Substitutions in a nanobody against a Methanosarcina PRC-barrel protein

The target is a PRC-barrel domain-containing protein from Methanosarcina, or possibly one domain of it: MSKEFAKNLFNKQVMATDGTEIGTLSNVVVEIKGGNIIDMVVAPNVNLDTSRYRKADNFILIPFDSVSAIKDYIIIDKMKAKTS

The starting binder is a nanobody: QVQLQESGGGLVQAGGSLRLSCTTSGFTSSIGAISWFRQAPGEEREFVGAIKTKSGSTDYADSVKGRFTISRDNAKNTFYLQMNSLKTEDTAVYYCAAMKPFAGGNIDYYFLDYWGQGTQVTVSS

This is the structural model for those sequences.
Amino acid sequence: MSKEFAKNLFNKQVMATDGTEIGTLSNVVVEIKGGNIIDMVVAPNVNLDTSRYRKADNFILIPFDSVSAIKDYIIIDKMKAKTS
Amino acid sequence: QVQLQESGGGLVQAGGSLRLSCTTSGFTSSIGAISWFRQAPGEEREFVGAIKTKSGSTDYADSVKGRFTISRDNAKNTFYLQMNSLKTEDTAVYYCAAMKPFAGGNIDYYFLDYWGQGTQVTVSS
């Protein structure tokens, strides 16, 4: 399990592997037992169709296990990030 | 806005004890949990443990379970990390972080927008 903390991830842009611009990382959801990141709380791009993502208020929730790379951008696999 | 300050670090011999403090200020009523993390040089930040502010229930990383205890004073401004039976591998900068329940539960939490500078703990053999 990654021990990476939200501090290093905050305000990074989130993009899909196909180049789709998803949004900006705002926070992470952590399971308090163990301290593991389970979801990213993402402020979506205004043009993004959010119908297939889990939502919390004005944010979408993307499971952390959908991340394929973290560099200047957080790169996600859209199939793993969407619900059904 | 919530502010956090760690203190109480220092040099201690292996087998010894230290107590760290995390003092909170600002909108402290919004805090649902206080968690402790540590970071050794060249390593990623590691979860140590957490205490839920309402219930007082605690959870710990396996590496520290049975040796470290998290508690809160009755004034509700200060949280403690009691570290006993210290080992050289406990050497790190220790950080506390304020967290809020996600979706009103007691399992999933997210960070409030503040991190302190940490306090150094050095355990000598």

Every effect on binding described here, like every structure, is computed rather than measured. Residues are numbered sequentially along each chain, without an antibody numbering scheme.

The site includes a target strand from N27 to E31, the following loop from I32 to G34, and a helix bearing F5 and A6. The nanobody's third complementarity-determining region (CDR3) lies along the strand, with backbone hydrogen bonds from binder I107 to target I32 and from binder Y109 to target V30. CDR2 meets the target loop, and framework residues rest against the helix. Each trial modifies the parent sequence, meaning the best design so far.

The first trial makes the CDR3 substitution Y109F, removing the hydroxyl from a tyrosine that bonds to target V30 and touches I32. In this variant, the interaction with the target is predicted to be preserved, and the parent sequence stays. The new ring lies against target V29, E31 and I38, without the backbone bond, so CDR3 may have two comparable ways to sit.

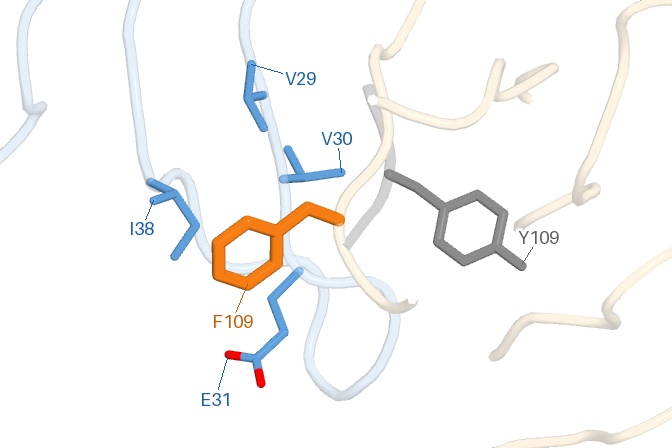
Y109F is shown near target V29, V30, E31 and I38, with the old side chain gray, the new one orange and target residues blue. Only one of the repeated predictions is pictured each time, with dashes for its possible hydrogen bonds; the discussion ignores those that don't recur across predictions.

F111N puts a small amide in place of a CDR3 phenylalanine that contacts target A6, V28 and V30 and bonds through its backbone to N27. Relative to the parent sequence, it weakens the predicted association and is set aside. No reliable pose emerges, but a polar group probably suits this nonpolar patch poorly.

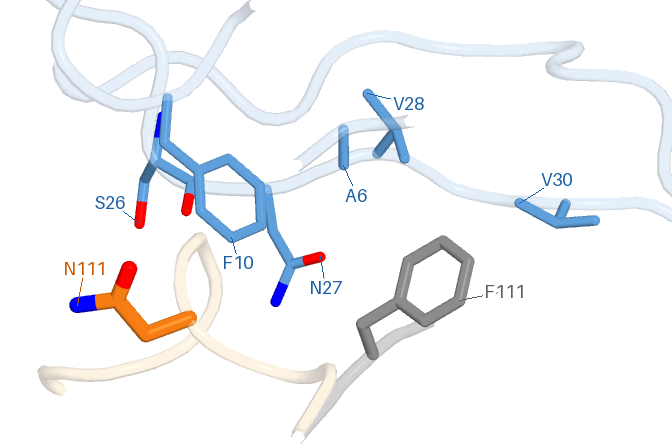
F111N is shown with target A6, F10, N27, V28 and V30.

D113M replaces a CDR3 aspartate that has no steady contact with the target. Versus the parent sequence, the variant is predicted to be about as good a binder, and it is not adopted. The methionine only grazes target F10. Binder A33, F111 and L112 gain contacts with target I32, N27 and V28, respectively, to little apparent effect.

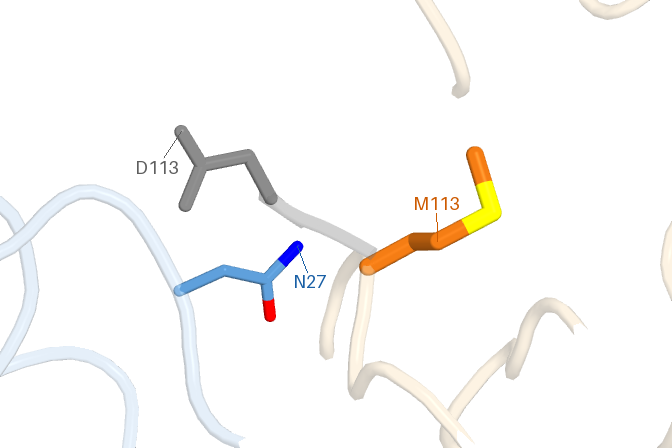
D113M is shown with target N27.

L112F enlarges another CDR3 residue that lacks a steady partner. In this variant, the modelled interaction is strengthened, and it becomes the parent sequence. Binder F112 rests on target V28 and V30 and bonds through its backbone to N27, much as binder F111 did before.

The neighboring contacts also move along by one residue. Binder D108 now pairs with the backbone of target I32, binder Y110 pairs with that of target V30, and binder F111 leans on target N27. The added ring plausibly anchors CDR3 in this alignment.

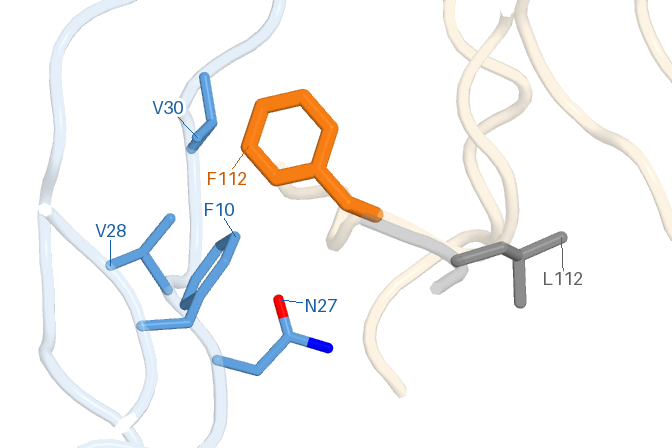
L112F is shown with target F10, N27, V28 and V30.

A33Y, in CDR1, exchanges a methyl group that now touches target I32 for a phenolic ring. Relative to the parent sequence, it greatly weakens the computed association, and alanine stays. The complex cannot be modelled with confidence. The likeliest explanation is too little room beside the target loop.

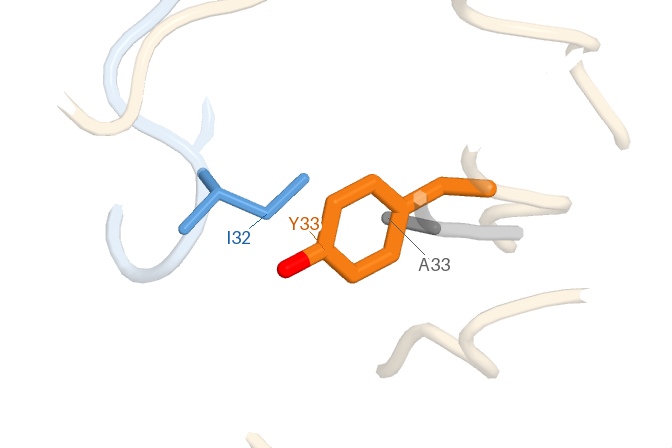
A33Y is shown with target I32.

F112S removes the binder ring that covers target V28 and V30. The variant is expected to be a much weaker binder than the parent sequence and is dropped. It has no dependable pose, but serine is presumably too small and polar to shield the two valines from water.

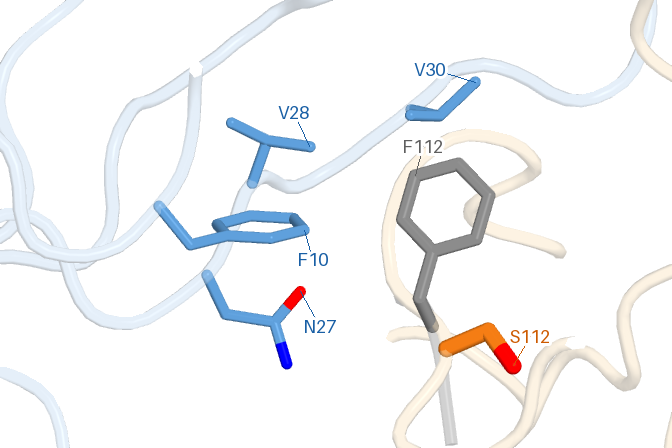
F112S is shown with target F10, N27, V28 and V30.

Y110W enlarges the CDR3 residue that pairs with the backbone of target V30 and lies against I32. In this variant, the predicted interaction is greatly weakened, so tyrosine is kept. Without a trustworthy structure the cause is uncertain, though the broader indole may not fit while the backbones remain paired.

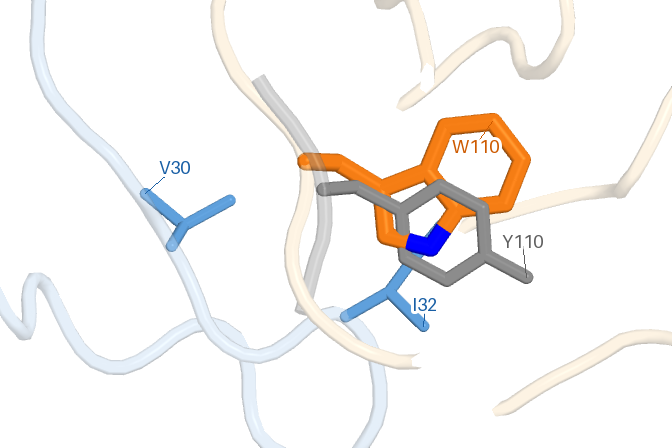
Y110W is shown with target V30 and I32.

Y110A trims the same tyrosine to a methyl group. This greatly weakens the modelled association relative to the parent sequence, which is retained. Again no clear pose results. Alanine can form backbone hydrogen bonds, so the loss suggests that the ring's contact with target I32 matters in its own right.

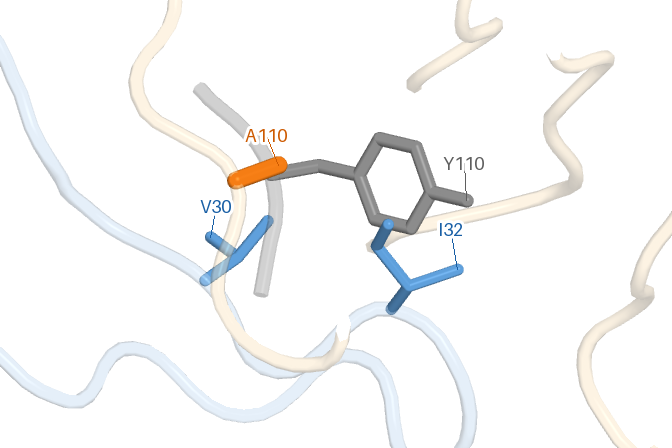
Y110A is shown with target V30 and I32.

The next trial combines A33L, at the alanine touching target I32, with Y109F, at the tyrosine now lying on target V29, E31 and I38. Versus the parent sequence, the variant is predicted to be much the weaker binder and is discarded. Its placement is unresolved. Crowding at binder position 33 would agree with A33Y, but neither substitution is tested alone in this parent sequence.

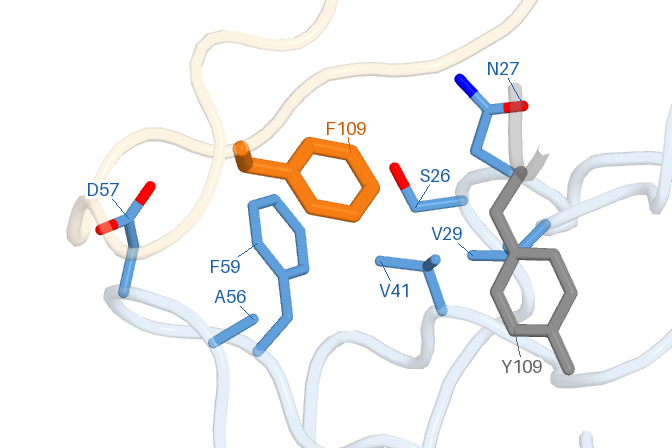
Y109F is overlaid on an earlier pose, with target residues including N27, V29, V41, A56 and F59.

D108S removes the charge from the CDR3 residue paired with the backbone of target I32. In this variant, the computed interaction is weakened, and aspartate stays. Serine keeps the backbone bond, and binder F112 gains a contact with target F10, so the contacts do not explain the decline.

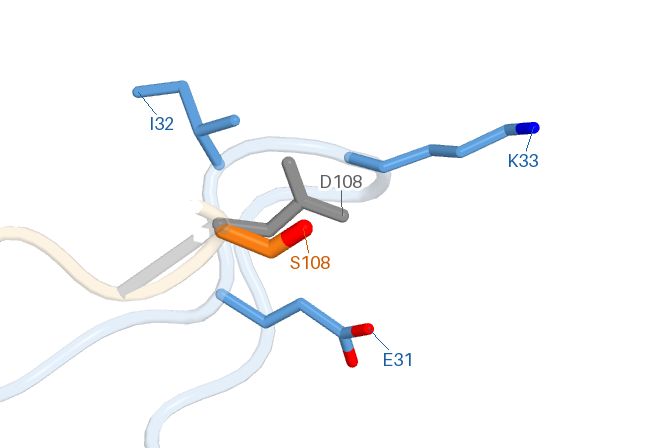
D108S is shown with target E31, I32 and K33.

D59S and F112H are made together. In CDR2, D59 touches target K33 and bonds to the backbone of G34, while binder F112 covers target V28 and V30. Relative to the parent sequence, the pair greatly weakens the predicted association and is not kept. No convincing pose is found. A polar imidazole may suit the valines poorly, but the lost aspartate could also contribute.

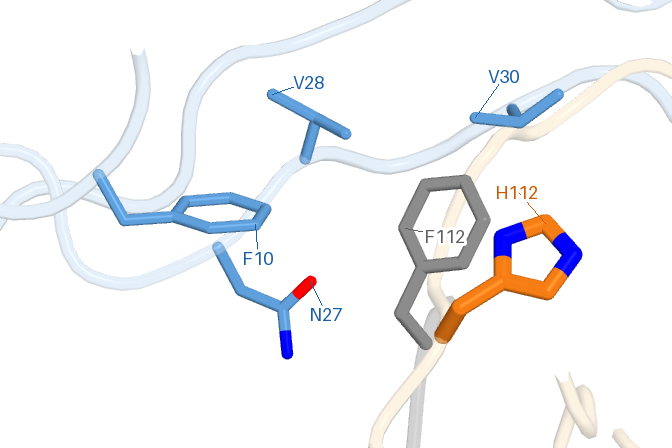
F112H is shown with target F10, N27, V28 and V30.

F102Y adds a hydroxyl to the CDR3 ring on target V29 and L61, while D108G removes the side chain from the residue paired with target I32. The double variant is expected to be a weaker binder than the parent sequence, which stands. Both positions keep their contacts, leaving the cause open. Glycine may loosen the loop, or the hydroxyl may be costly to bury.

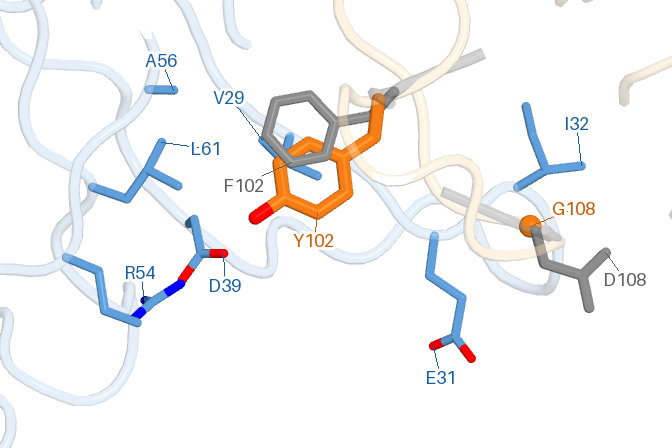
F102Y and D108G are shown with target V29, E31, I32, A56 and L61.

D59Y places an aromatic ring at the CDR2 position that meets target K33 and G34. In this variant, the predicted interaction is greatly strengthened, and it becomes the parent sequence. The tyrosine gives up the hydrogen bond but lies against target I32 and K33. Binder D108 gains a salt bridge to target K33, and binder F112 reaches target F10. The ring probably covers the hydrocarbon stem of the lysine while leaving its charged tip free to pair.

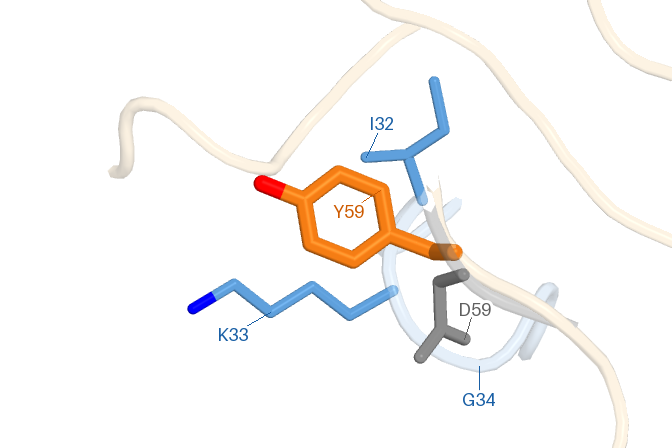
D59Y is shown with target I32, K33 and G34.

Y110M puts a flexible side chain in place of the binder ring on target I32. Relative to the parent sequence, it weakens the modelled association and is set aside. The backbone bond to target V30 survives, but the I32 contact disappears. Binder D108 also loses its salt bridge to target K33, along with its proximity to the like-charged E31. The ring may therefore help to position its neighbors.

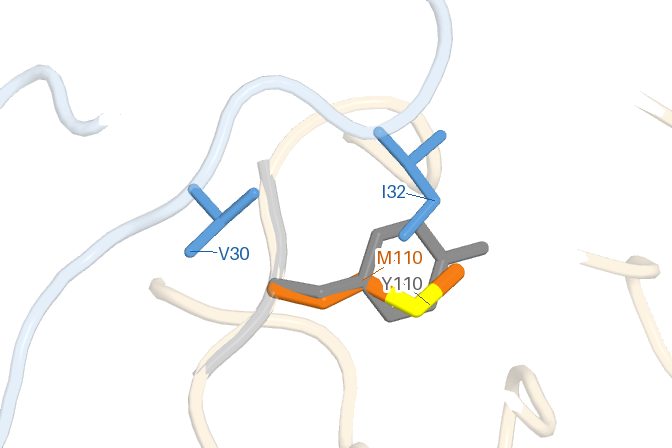
Y110M is shown with target V30 and I32.

I107P and F111I alter two CDR3 residues, the first now without a steady contact and the second touching target N27. Versus the parent sequence, this variant is predicted to be the stronger binder, and both substitutions are carried forward. The pose shifts, with binder I111 touching target N27 and V29 and binder P107 still lacking a steady partner. Proline may stiffen the loop, and isoleucine favors an extended backbone, but their contributions cannot be separated.

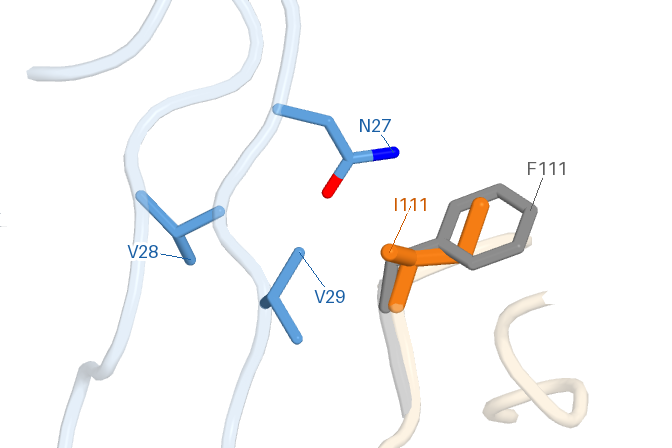
F111I is shown with target N27, V28 and V29.

Y110I introduces a branched side chain where the binder tyrosine meets target V30 and I32. In this variant, the computed interaction is greatly weakened, and tyrosine remains. Isoleucine keeps the backbone bond and touches both target residues. Binder K52, Y59 and D108 gain contacts with target I32, although D108 no longer rests against target K33. These contacts do not account for so large a loss, which may reflect a need for tyrosine's particular shape.

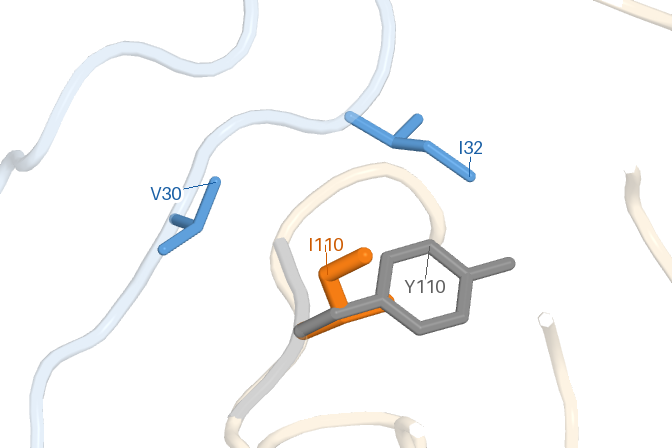
Y110I is shown with target V30 and I32.

M99I changes a CDR3 methionine lying on target V30 and I32, and the accompanying D108R reverses the charge that pairs with target K33 near E31. Relative to the parent sequence, they greatly weaken the predicted association and are discarded. The pose is uncertain. Repulsion from the lysine and a poor fit of the branched isoleucine are both possible causes.

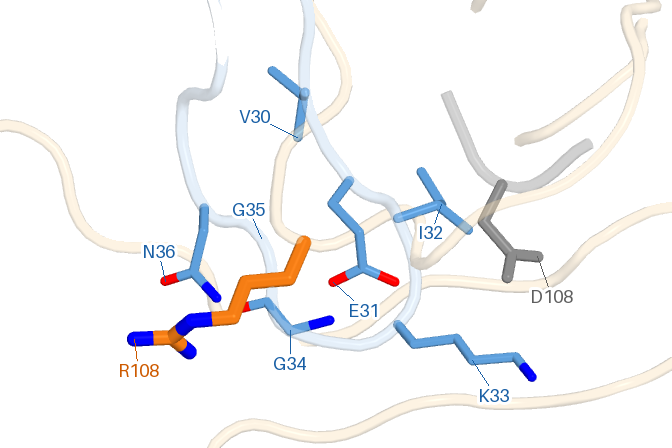
D108R is shown with target residues V30 through N36.

Y59E puts an acid in place of the CDR2 ring resting on target K33. Versus the parent sequence, the variant is expected to be the weaker binder, and it is not adopted. Glutamate still touches the lysine but forms no salt bridge, which suggests that a broad ring serves better here than an opposite charge.

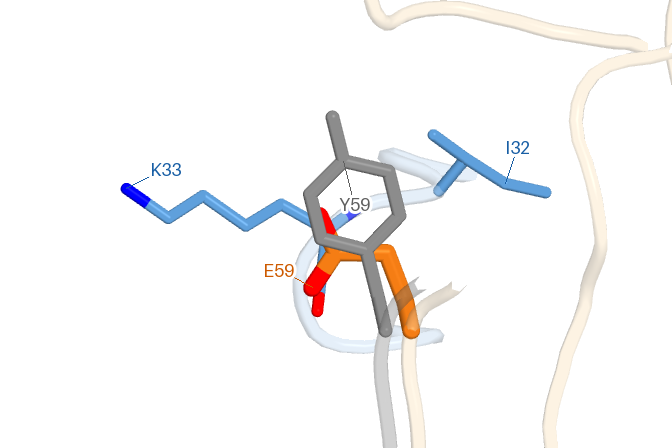
Y59E is shown with target I32 and K33.

The best design carries D59Y, I107P, F111I and L112F. It is predicted to bind far better than the starting nanobody, and its interface is modelled with confidence. Its sequence is: QVQLQESGGGLVQAGGSLRLSCTTSGFTSSIGAISWFRQAPGEEREFVGAIKTKSGSTYYADSVKGRFTISRDNAKNTFYLQMNSLKTEDTAVYYCAAMKPFAGGNPDYYIFDYWGQGTQVTVSS

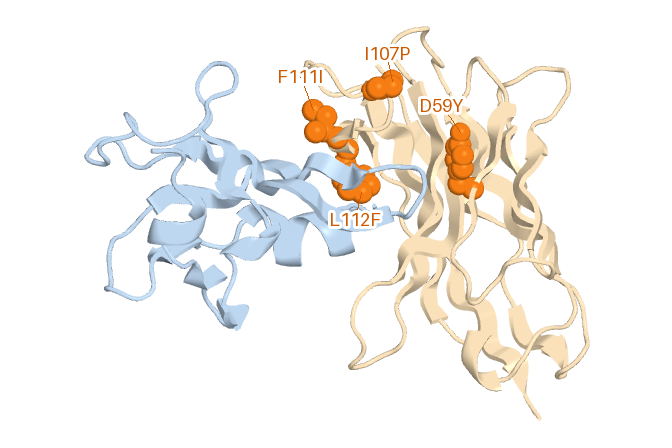
The final complex is shown with the target pale blue, the binder pale orange and the side chains that differ from the start as orange spheres.

The predictions favor a binder whose CDR3 pairs with the target strand and the start of its loop, through backbone bonds from binder D108, Y110 and F112 to target I32, V30 and N27, respectively. The side chains matter too. Binder position 112 does best with phenylalanine over target F10, V28 and V30. Position 110 prefers tyrosine to every replacement tried, and position 108 favors aspartate, which can pair with target K33. In CDR2, tyrosine at 59 suits that same lysine better than either acid.

Around this core, the best design keeps binder M99 on target V30 and I32, and binder F102 and Y109 around target V29. Binder P107 and I111 are favored as a pair. The predictions argue against a bulky residue at binder position 33, a small polar one at 112, and the loss of Y110 or D108, even where a replacement keeps the backbone hydrogen bond.